Designing a minibinder against a PemK/MazF family toxin

A phenylalanine near the end of a leucine-rich helix marks this site on the target, a PemK/MazF family toxin from a Brevundimonas type II toxin-antitoxin system. All structures and binding effects described here are computed, not measured.

Target: MNRGDIITVAVSGDHGKPRPAVVVQADIVQTGTILVCLMTSDTEKTAPYRLLLQPTPSNGLRKPSLVQADKIYPIALARCGEVIGCLDQTERAMLDLHLLFVLGLGVE

Starting binder: SWAELKRRVRELRREADRAGDRQMRVYVRALRSVVDLAAGPAEEGPSPATDSRYRQLLPAYDFLVDLFARRHQ

Modelled complex:
């Protein structure tokens, strides 16, 4: 798994339903967990910190989905499922922009 | 259009400069870089790829406009 991959994750309290998430942890940071942003296909719940992605062959999405850049979770590696796809260069840059906004990075 | 979005981002940069808002300057510079990447060669006509990218970046611009208005009311 690499930063920018879209994976399935098993979320606590949701015993059988994997959820799509995008990996946001840098590849060189290796711990027992991986930081992800959860995704939702409920695109009518827009917010300033949510990146809208369209399905592409490379990202593997089946319908328009929101990456919730303000919902960053550490997921145990054992709870990560398969890689569905990965963000292309532009989609990754857009995600990085939203994370920069959320985390206040780049200030001096 | 890409040209209009680039123009609006440039205007927002000028407003951030006039307000002396360092954080907004960083955000707008970052947005400009992503817009340039997504548009590719300037003023490309619509395609599925470039149109999709435009639709994804417009909310980011709208967010920064709203943020700037709240910070400088």
């Amino acid at each position: 798994m690499n930063r920018g991959d879209i994976i399935t994750v098993a979320v606590s309290g949701d015993h059988g339903k994997p959820r799509p998430a995008v990996v946001v942890q840098a590849d060189i940071v290796q711990t027992g967990t991986i930081l992800v942003c959860l995704m939702t296909s409920d695109t009518e719940k827009t917010a300033p910190y949510r990146l809208l992605l369209q399905p592409t062959p490379s990202n593997g999405l089946r319908k328009p989905s929101l990456v919730q850049a303000d919902k960053i979770y550490p997921i145990a590696l054992a709870r990560c499922g398969e890689v569905i796809g990965c963000l292309d260069q532009t989609e990754r840059a857009m995600l990085d922009l939203h994370l920069l906004f959320v985390l206040g990075l780049g200030v001096e | 259009s890409w040209a209009e979005l680039k123009r609006r981002v440039r205007e927002l940069r000028r407003e951030a400069d006039r307000a002396g808002d360092r954080q907004m300057r960083v955000y707008v510079r970052a947005l400009r870089s992503v817009v340039d990447l997504a548009a590719g060669p300037a003023e490309e006509g619509p395609s599925p790829a470039t149109d999709s990218r435009y639709r994804q970046l417009l909310p980011a611009y709208d967010f920064l406009v709203d943020l700037f208005a709240r910070r400088h009311q």

The binder's second and third helices lie against the target helix running from Gln89 to that phenylalanine, Phe101. Each mutant is made from the incumbent, the best binder so far.

Mutant 1. Problem: What do Q23E and V26Q do in helix 2? Solution: They are predicted to be very harmful. In the incumbent, Val26 rests on target Gly106 and Gln23 grazes the same loop. The mutant has no reliable pose, perhaps because the loop favors a nonpolar partner.

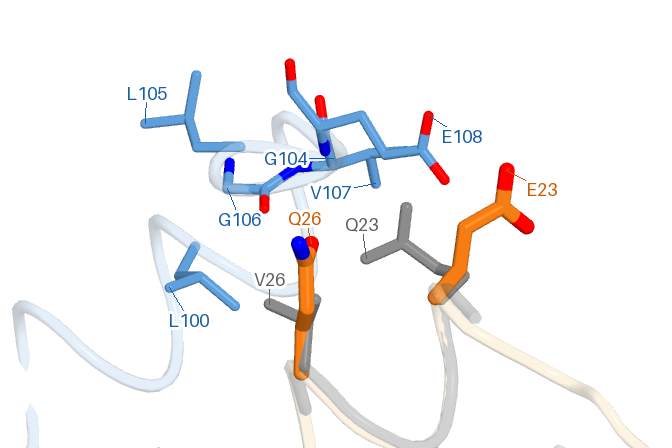
Q23E and V26Q overlaid on the earlier pose near target Gly106 and Val107, with old side chains gray, new ones orange and target residues blue. Each close-up shows one of several predicted models, with close polar atoms joined by dashes; the text goes by what most predictions agree on, which may be fewer bonds.

Mutant 2. Problem: How do Y27L in helix 2 and A60Q and L64I in helix 3 fare? Solution: The set is predicted to be harmful. Binder Tyr27 covers target Leu100 and Phe101, and binder Leu64 and, faintly, Ala60 also meet Phe101. The mutant cannot be placed confidently; losing an aromatic partner for Phe101 may contribute.

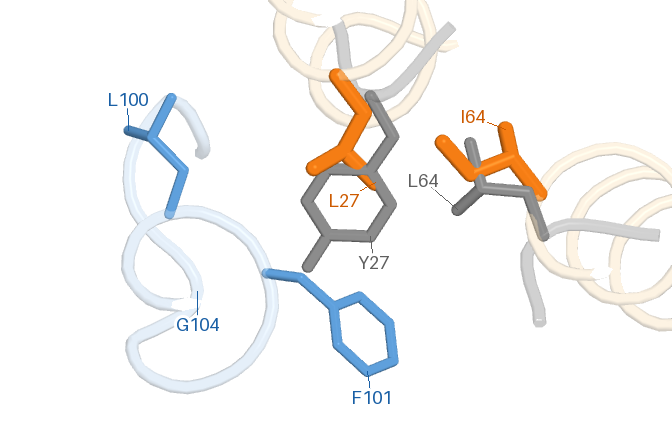
Y27L and L64I beside target Leu100 and Phe101.

Mutant 3. Problem: What follows from Y27W with A38L? Solution: This pair is predicted to be harmful. Tryptophan enlarges the ring facing target Leu100 and Phe101, while leucine adds bulk where alanine brushes target Thr90. Either could crowd the interface, though no dependable pose shows it.

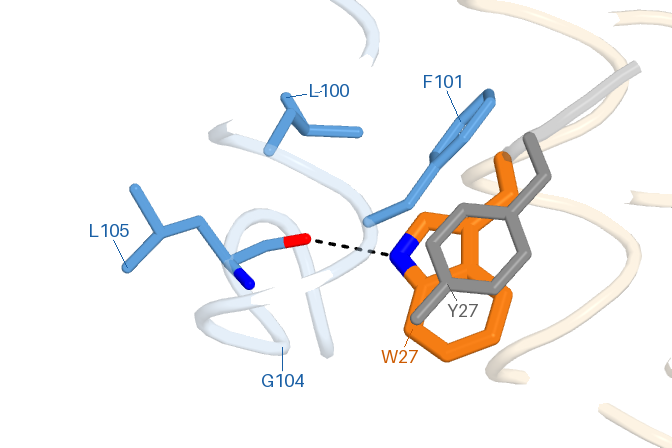
Y27W beside target Leu100 and Phe101.

Mutant 4. Problem: What about L31F with L64I? Solution: Together they are predicted to be harmful. The incumbent's Leu31 sits against target Leu97, and its Leu64 against target Phe101. Both replacements are hydrophobic, yet the pose becomes uncertain, suggesting that shape matters too.

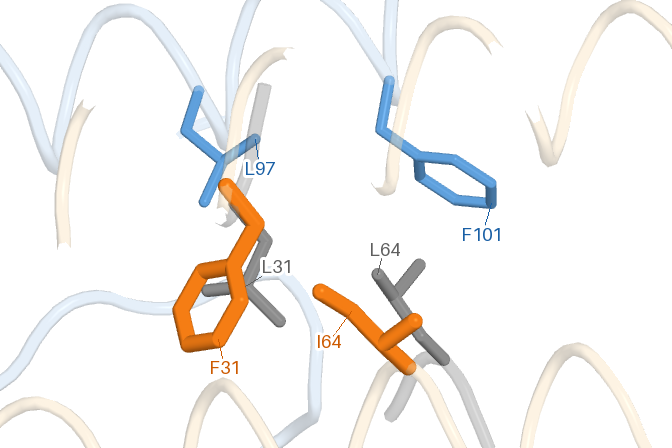
L31F and L64I near target Leu97 and Phe101.

Mutant 5. Problem: What comes of V34A and A60S? Solution: They are predicted to be helpful, and this mutant becomes the incumbent. Binder Ala34 keeps target Ala93 and Met94 but releases Leu97, while binder Ser60 only skims the surface. The binder's Gln23, Val26 and Ala30 gain contacts with target Gly106, Leu100 and Leu97, respectively. A smaller residue 34 may let helix 2 settle closer.

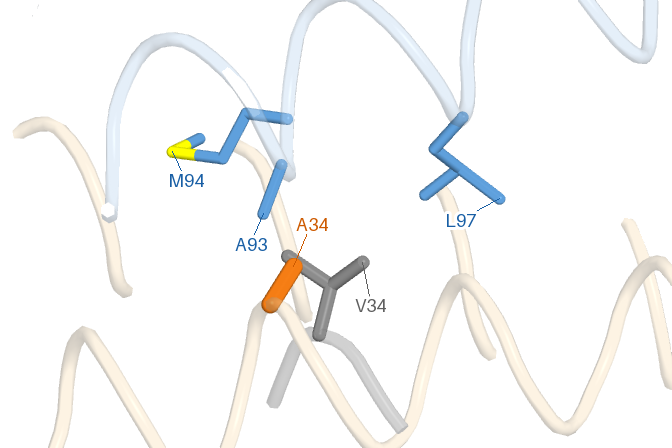
V34A facing target Ala93, Met94 and Leu97.

Mutant 6. Problem: How do S33K and P41E affect the design? Solution: The pair is predicted to be helpful and is carried forward. Binder Lys33 lies against target Ala93, which serine hardly reaches. Where proline has no lasting contact, binder Glu41 hydrogen-bonds to target Thr90. These gains apparently outweigh its closeness to the like-charged target Asp88 and a lost backbone hydrogen bond from binder Leu37 to Thr90.

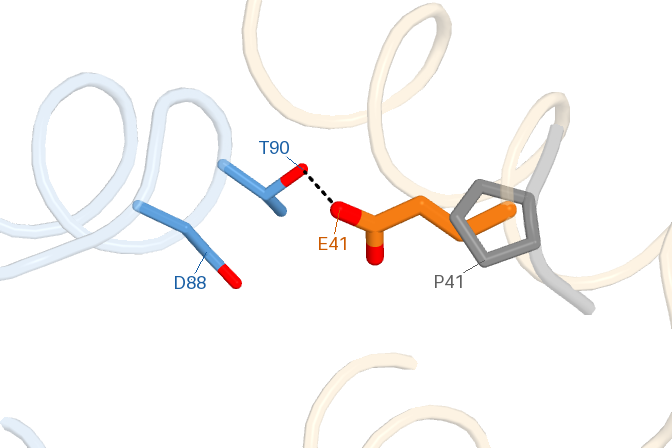
P41E near target Asp88 and Thr90.

Mutant 7. Problem: What happens with R22K, A34L and A38N? Solution: They are predicted to be very harmful. The incumbent's Arg22 forms a salt bridge with target Glu108, its Ala34 fits against target Ala93 and Met94, and its Ala38 grazes target Thr90. No trustworthy pose emerges; leucine at 34 might wedge the helices apart.

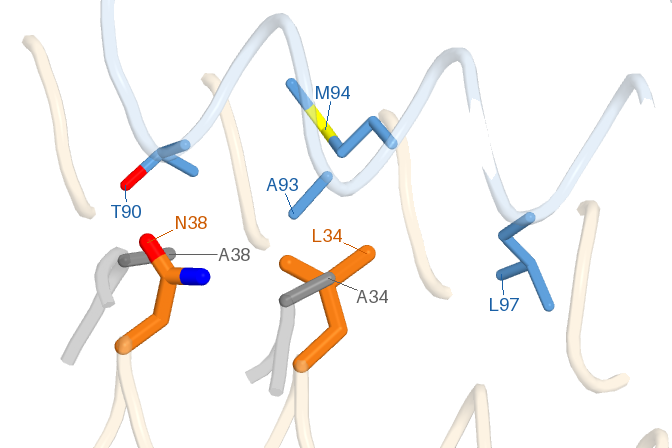
A34L and A38N opposite target Thr90, Ala93 and Met94.

Mutant 8. Problem: What is the effect of Q23N, V26D and L37V? Solution: The trio is predicted to be strongly harmful. Binder Asn23 loses glutamine's packing against target Val107, and binder Asp26 keeps target Gly106 but loses Leu100. Binder Val37 retains leucine's partners, although Lys33 leaves target Ala93. A carboxylate probably suits the nonpolar Leu100 patch poorly.

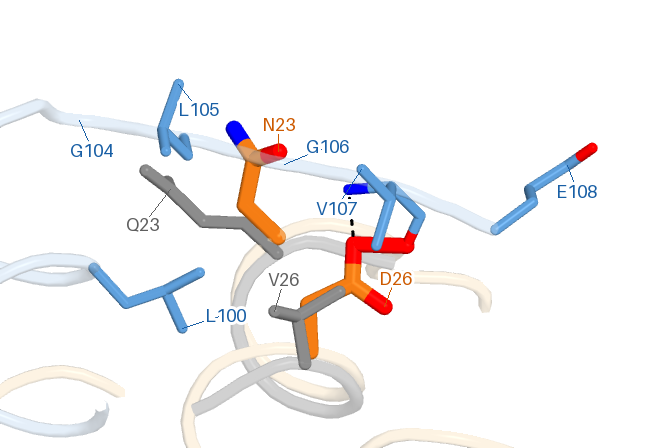
V26D and Q23N near target Leu100, Gly106 and Val107.

Mutant 9. Problem: How does Y27L fare with S60Q? Solution: The combination is predicted to be harmful. Binder Leu27 still meets target Leu100 and Phe101, and binder Gln60 reaches target Leu97 and hydrogen-bonds to the backbone of target Pro48. However, binder Arg53 stops packing against target Glu91. Leucine may be an incomplete substitute for tyrosine's broad ring.

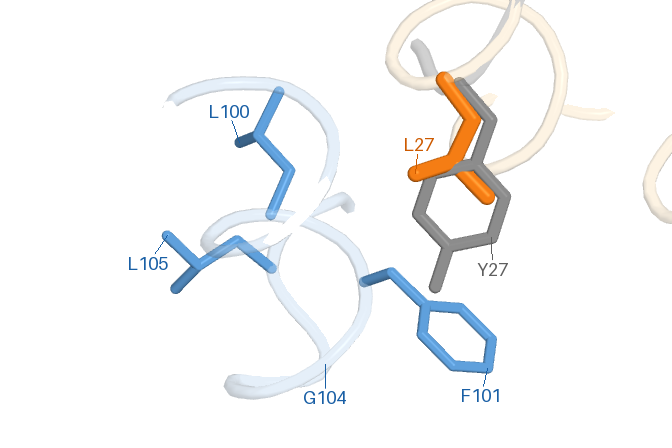
Y27L against target Leu100 and Phe101.

Mutant 10. Problem: What do A30I and A38V do? Solution: They are predicted to be very harmful. Binder Ile30 adds target Leu100 to alanine's contact with Leu97, while binder residue 38 remains peripheral. But binder Val26 loses target Leu100 and Gly106, and binder Ala34 loses target Ala93, as though the extra bulk props helix 2 away.

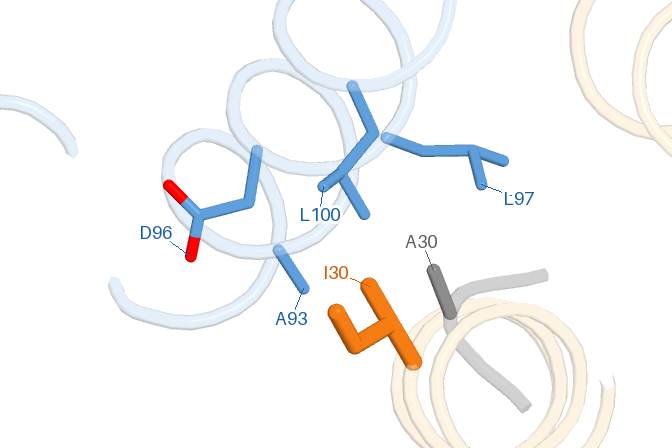
A30I beside target Leu97 and Leu100.

Mutant 11. Problem: What results from L31I, L57I and S60D? Solution: This set is predicted to be harmful. The isoleucines keep the leucines' partners, target Leu97 and Met94. Binder Asp60 and Ser52 gain hydrogen bonds to target His98 and Gln54, but binder Glu41 and Arg53 lose packing against target Thr90 and Glu91. The new bonds seem not to compensate for the altered fit.

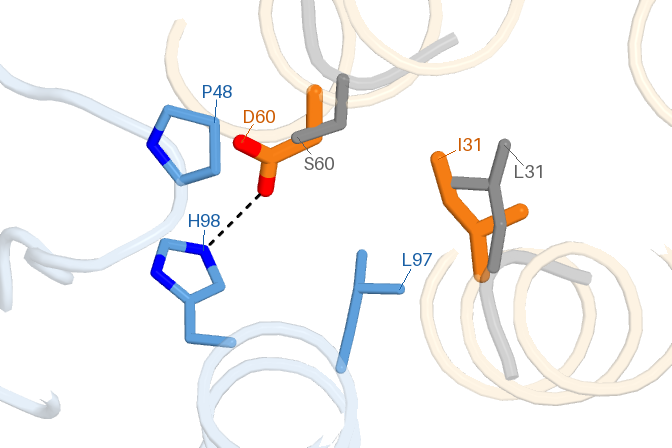
S60D and L31I near target Leu97 and His98.

Mutant 12. Problem: And L57I with F63I, both in helix 3? Solution: The pair is predicted to be severely harmful. Binder Ile57 still meets target Met94, but binder Ile63 holds only target Pro48, whereas phenylalanine spans Pro48 and Phe101. Other contacts with target Gln54, Thr90 and Met94 also disappear, so the ring may help seat the helix.

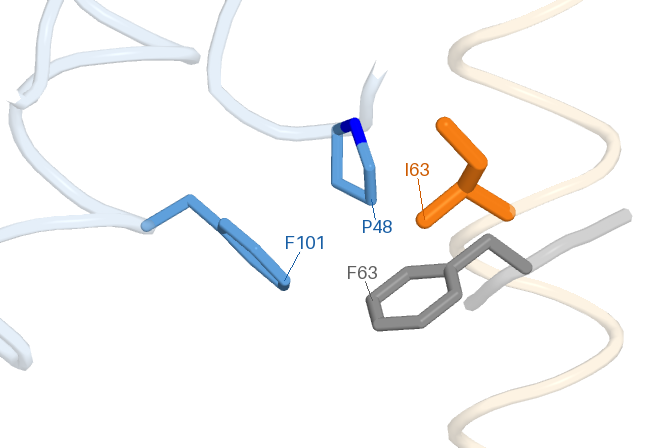
F63I beside target Pro48 and Phe101.

Mutant 13. Problem: What do A30K and F63L bring? Solution: They are predicted to be very harmful. Binder Leu63 keeps target Phe101 but drops Pro48, and binder Lys30 brings a charged side chain against target Leu97. Binder Tyr27 gains a hydrogen bond to the backbone of target Leu105, while binder Lys33 loses target Ala93. Bulk at 30 or reduced reach at 63 could be responsible.

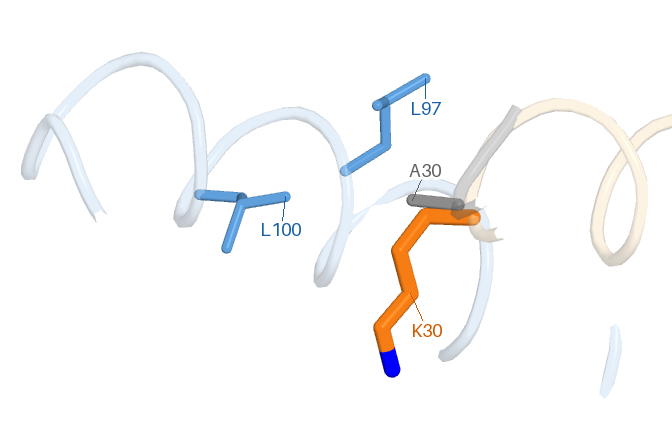
A30K near target Leu97 and Leu100.

Mutant 14. Problem: How do E41D and L57K fare? Solution: This pair is predicted to be highly harmful. The incumbent's Glu41 hydrogen-bonds to target Thr90, and its Leu57 covers target Met94. The mutant's placement is uncertain, but aspartate may fall short of Thr90, and lysine would bring charge to a nonpolar contact.

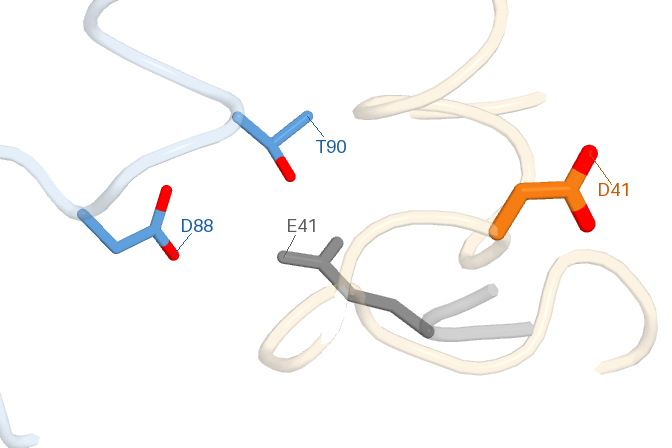
E41D overlaid on the earlier pose near target Asp88 and Thr90.

Mutant 15. Problem: What follows from S1G, E44A and A49V? Solution: They are predicted to be helpful, and all pass into the new incumbent. Binder residues 1 and 44 make no persistent target contact before or after. In helix 3, Val49 rests on target Thr56, whereas alanine only brushes target Gln54, and binder Ser52 gains a hydrogen bond to Gln54. A closer fit to this loop is a plausible cause, though no mutation is tested alone.

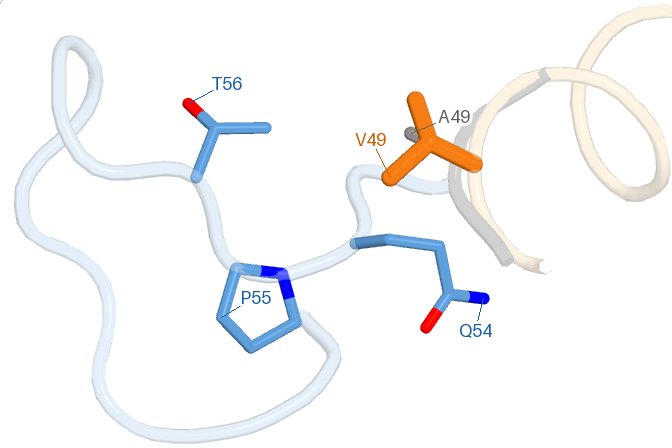
A49V beside target Gln54, Pro55 and Thr56.

Mutant 16. Problem: What about S60Q with Y61L? Solution: The pair is predicted to be harmless but offers no clear gain, so the incumbent stays. Binder Gln60 leans on target Leu97, which serine merely grazes, and binder residue 61 has no stable target contact either way. Both positions appear tolerant.

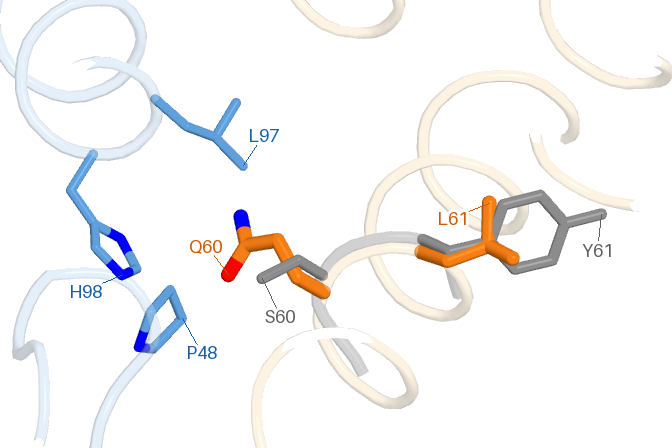
S60Q and Y61L with target Pro48, Leu97 and His98.

Mutant 17. Problem: What if S60Q comes with L64I? Solution: This is predicted to be harmless, leaving the incumbent in place. Binder Gln60 lightly touches target Pro48, Leu97 and His98. Binder Leu64 by now lacks a steady contact, and isoleucine only skims Leu97, which may explain why little changes.

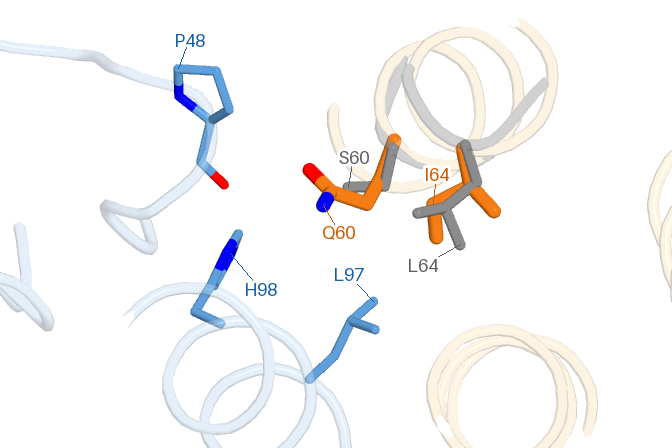
S60Q and L64I with target Pro48, Leu97 and His98.

Mutant 18. Problem: What do L31F and R53S do? Solution: They are predicted to be very harmful. Binder Arg53 forms salt bridges with target Asp88 and Glu91 and lies across Thr90 and Met94; serine keeps only Met94. Binder Phe31 still meets target Leu97, but binder Val26, Lys33 and Gln56 all lose packing. Lost charge pairing probably matters, though the larger residue 31 may contribute.

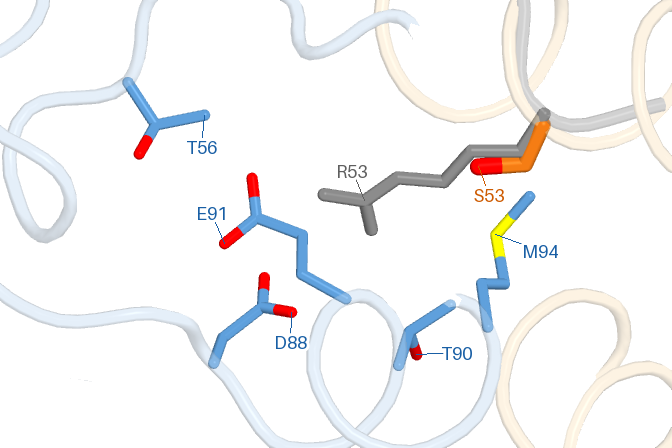
R53S near target Asp88, Thr90, Glu91 and Met94.

The best design is mutant 15, predicted to be far better than the start. It carries S1G, S33K, V34A, P41E, E44A, A49V and A60S.

Final binder: GWAELKRRVRELRREADRAGDRQMRVYVRALRKAVDLAAGEAEAGPSPVTDSRYRQLLPSYDFLVDLFARRHQ

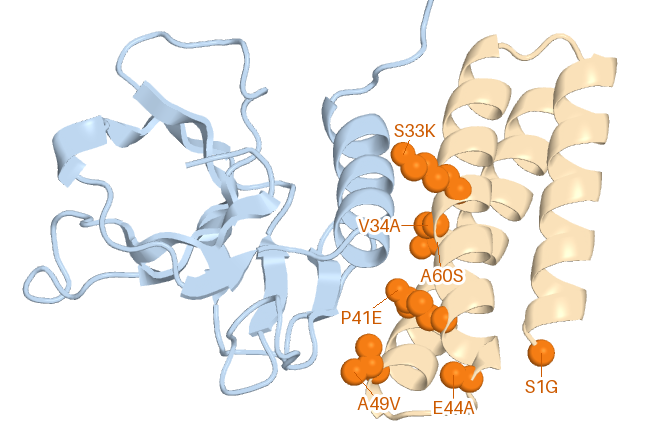
The final complex, with the target pale blue, the binder pale orange and side chains that differ from the start as orange spheres.

The predictions favor a closely fitted nonpolar face against target Ala93, Met94, Leu97, Leu100 and Phe101. On the binder, that means aromatic Tyr27 and Phe63 around Phe101, small alanines at 30 and 34, valine at 26, and leucines at 31 and 57. At the edges, they favor binder Arg53 pairing with target Asp88 and Glu91, binder Glu41 reaching target Thr90, binder Lys33 over target Ala93, and binder Val49 and Ser52 along the target's Gln54 to Thr56 loop. Binder positions 60, 61 and 64 allow some variation.

Because the mutations come in groups, each preference is an inference. With that limit, the predictions argue against added bulk at binder positions 30, 31, 34 and 38, polar or charged side chains at 26 and 57, aliphatic replacements for the rings at 27 and 63, and loss of the long, positive side chain at 53.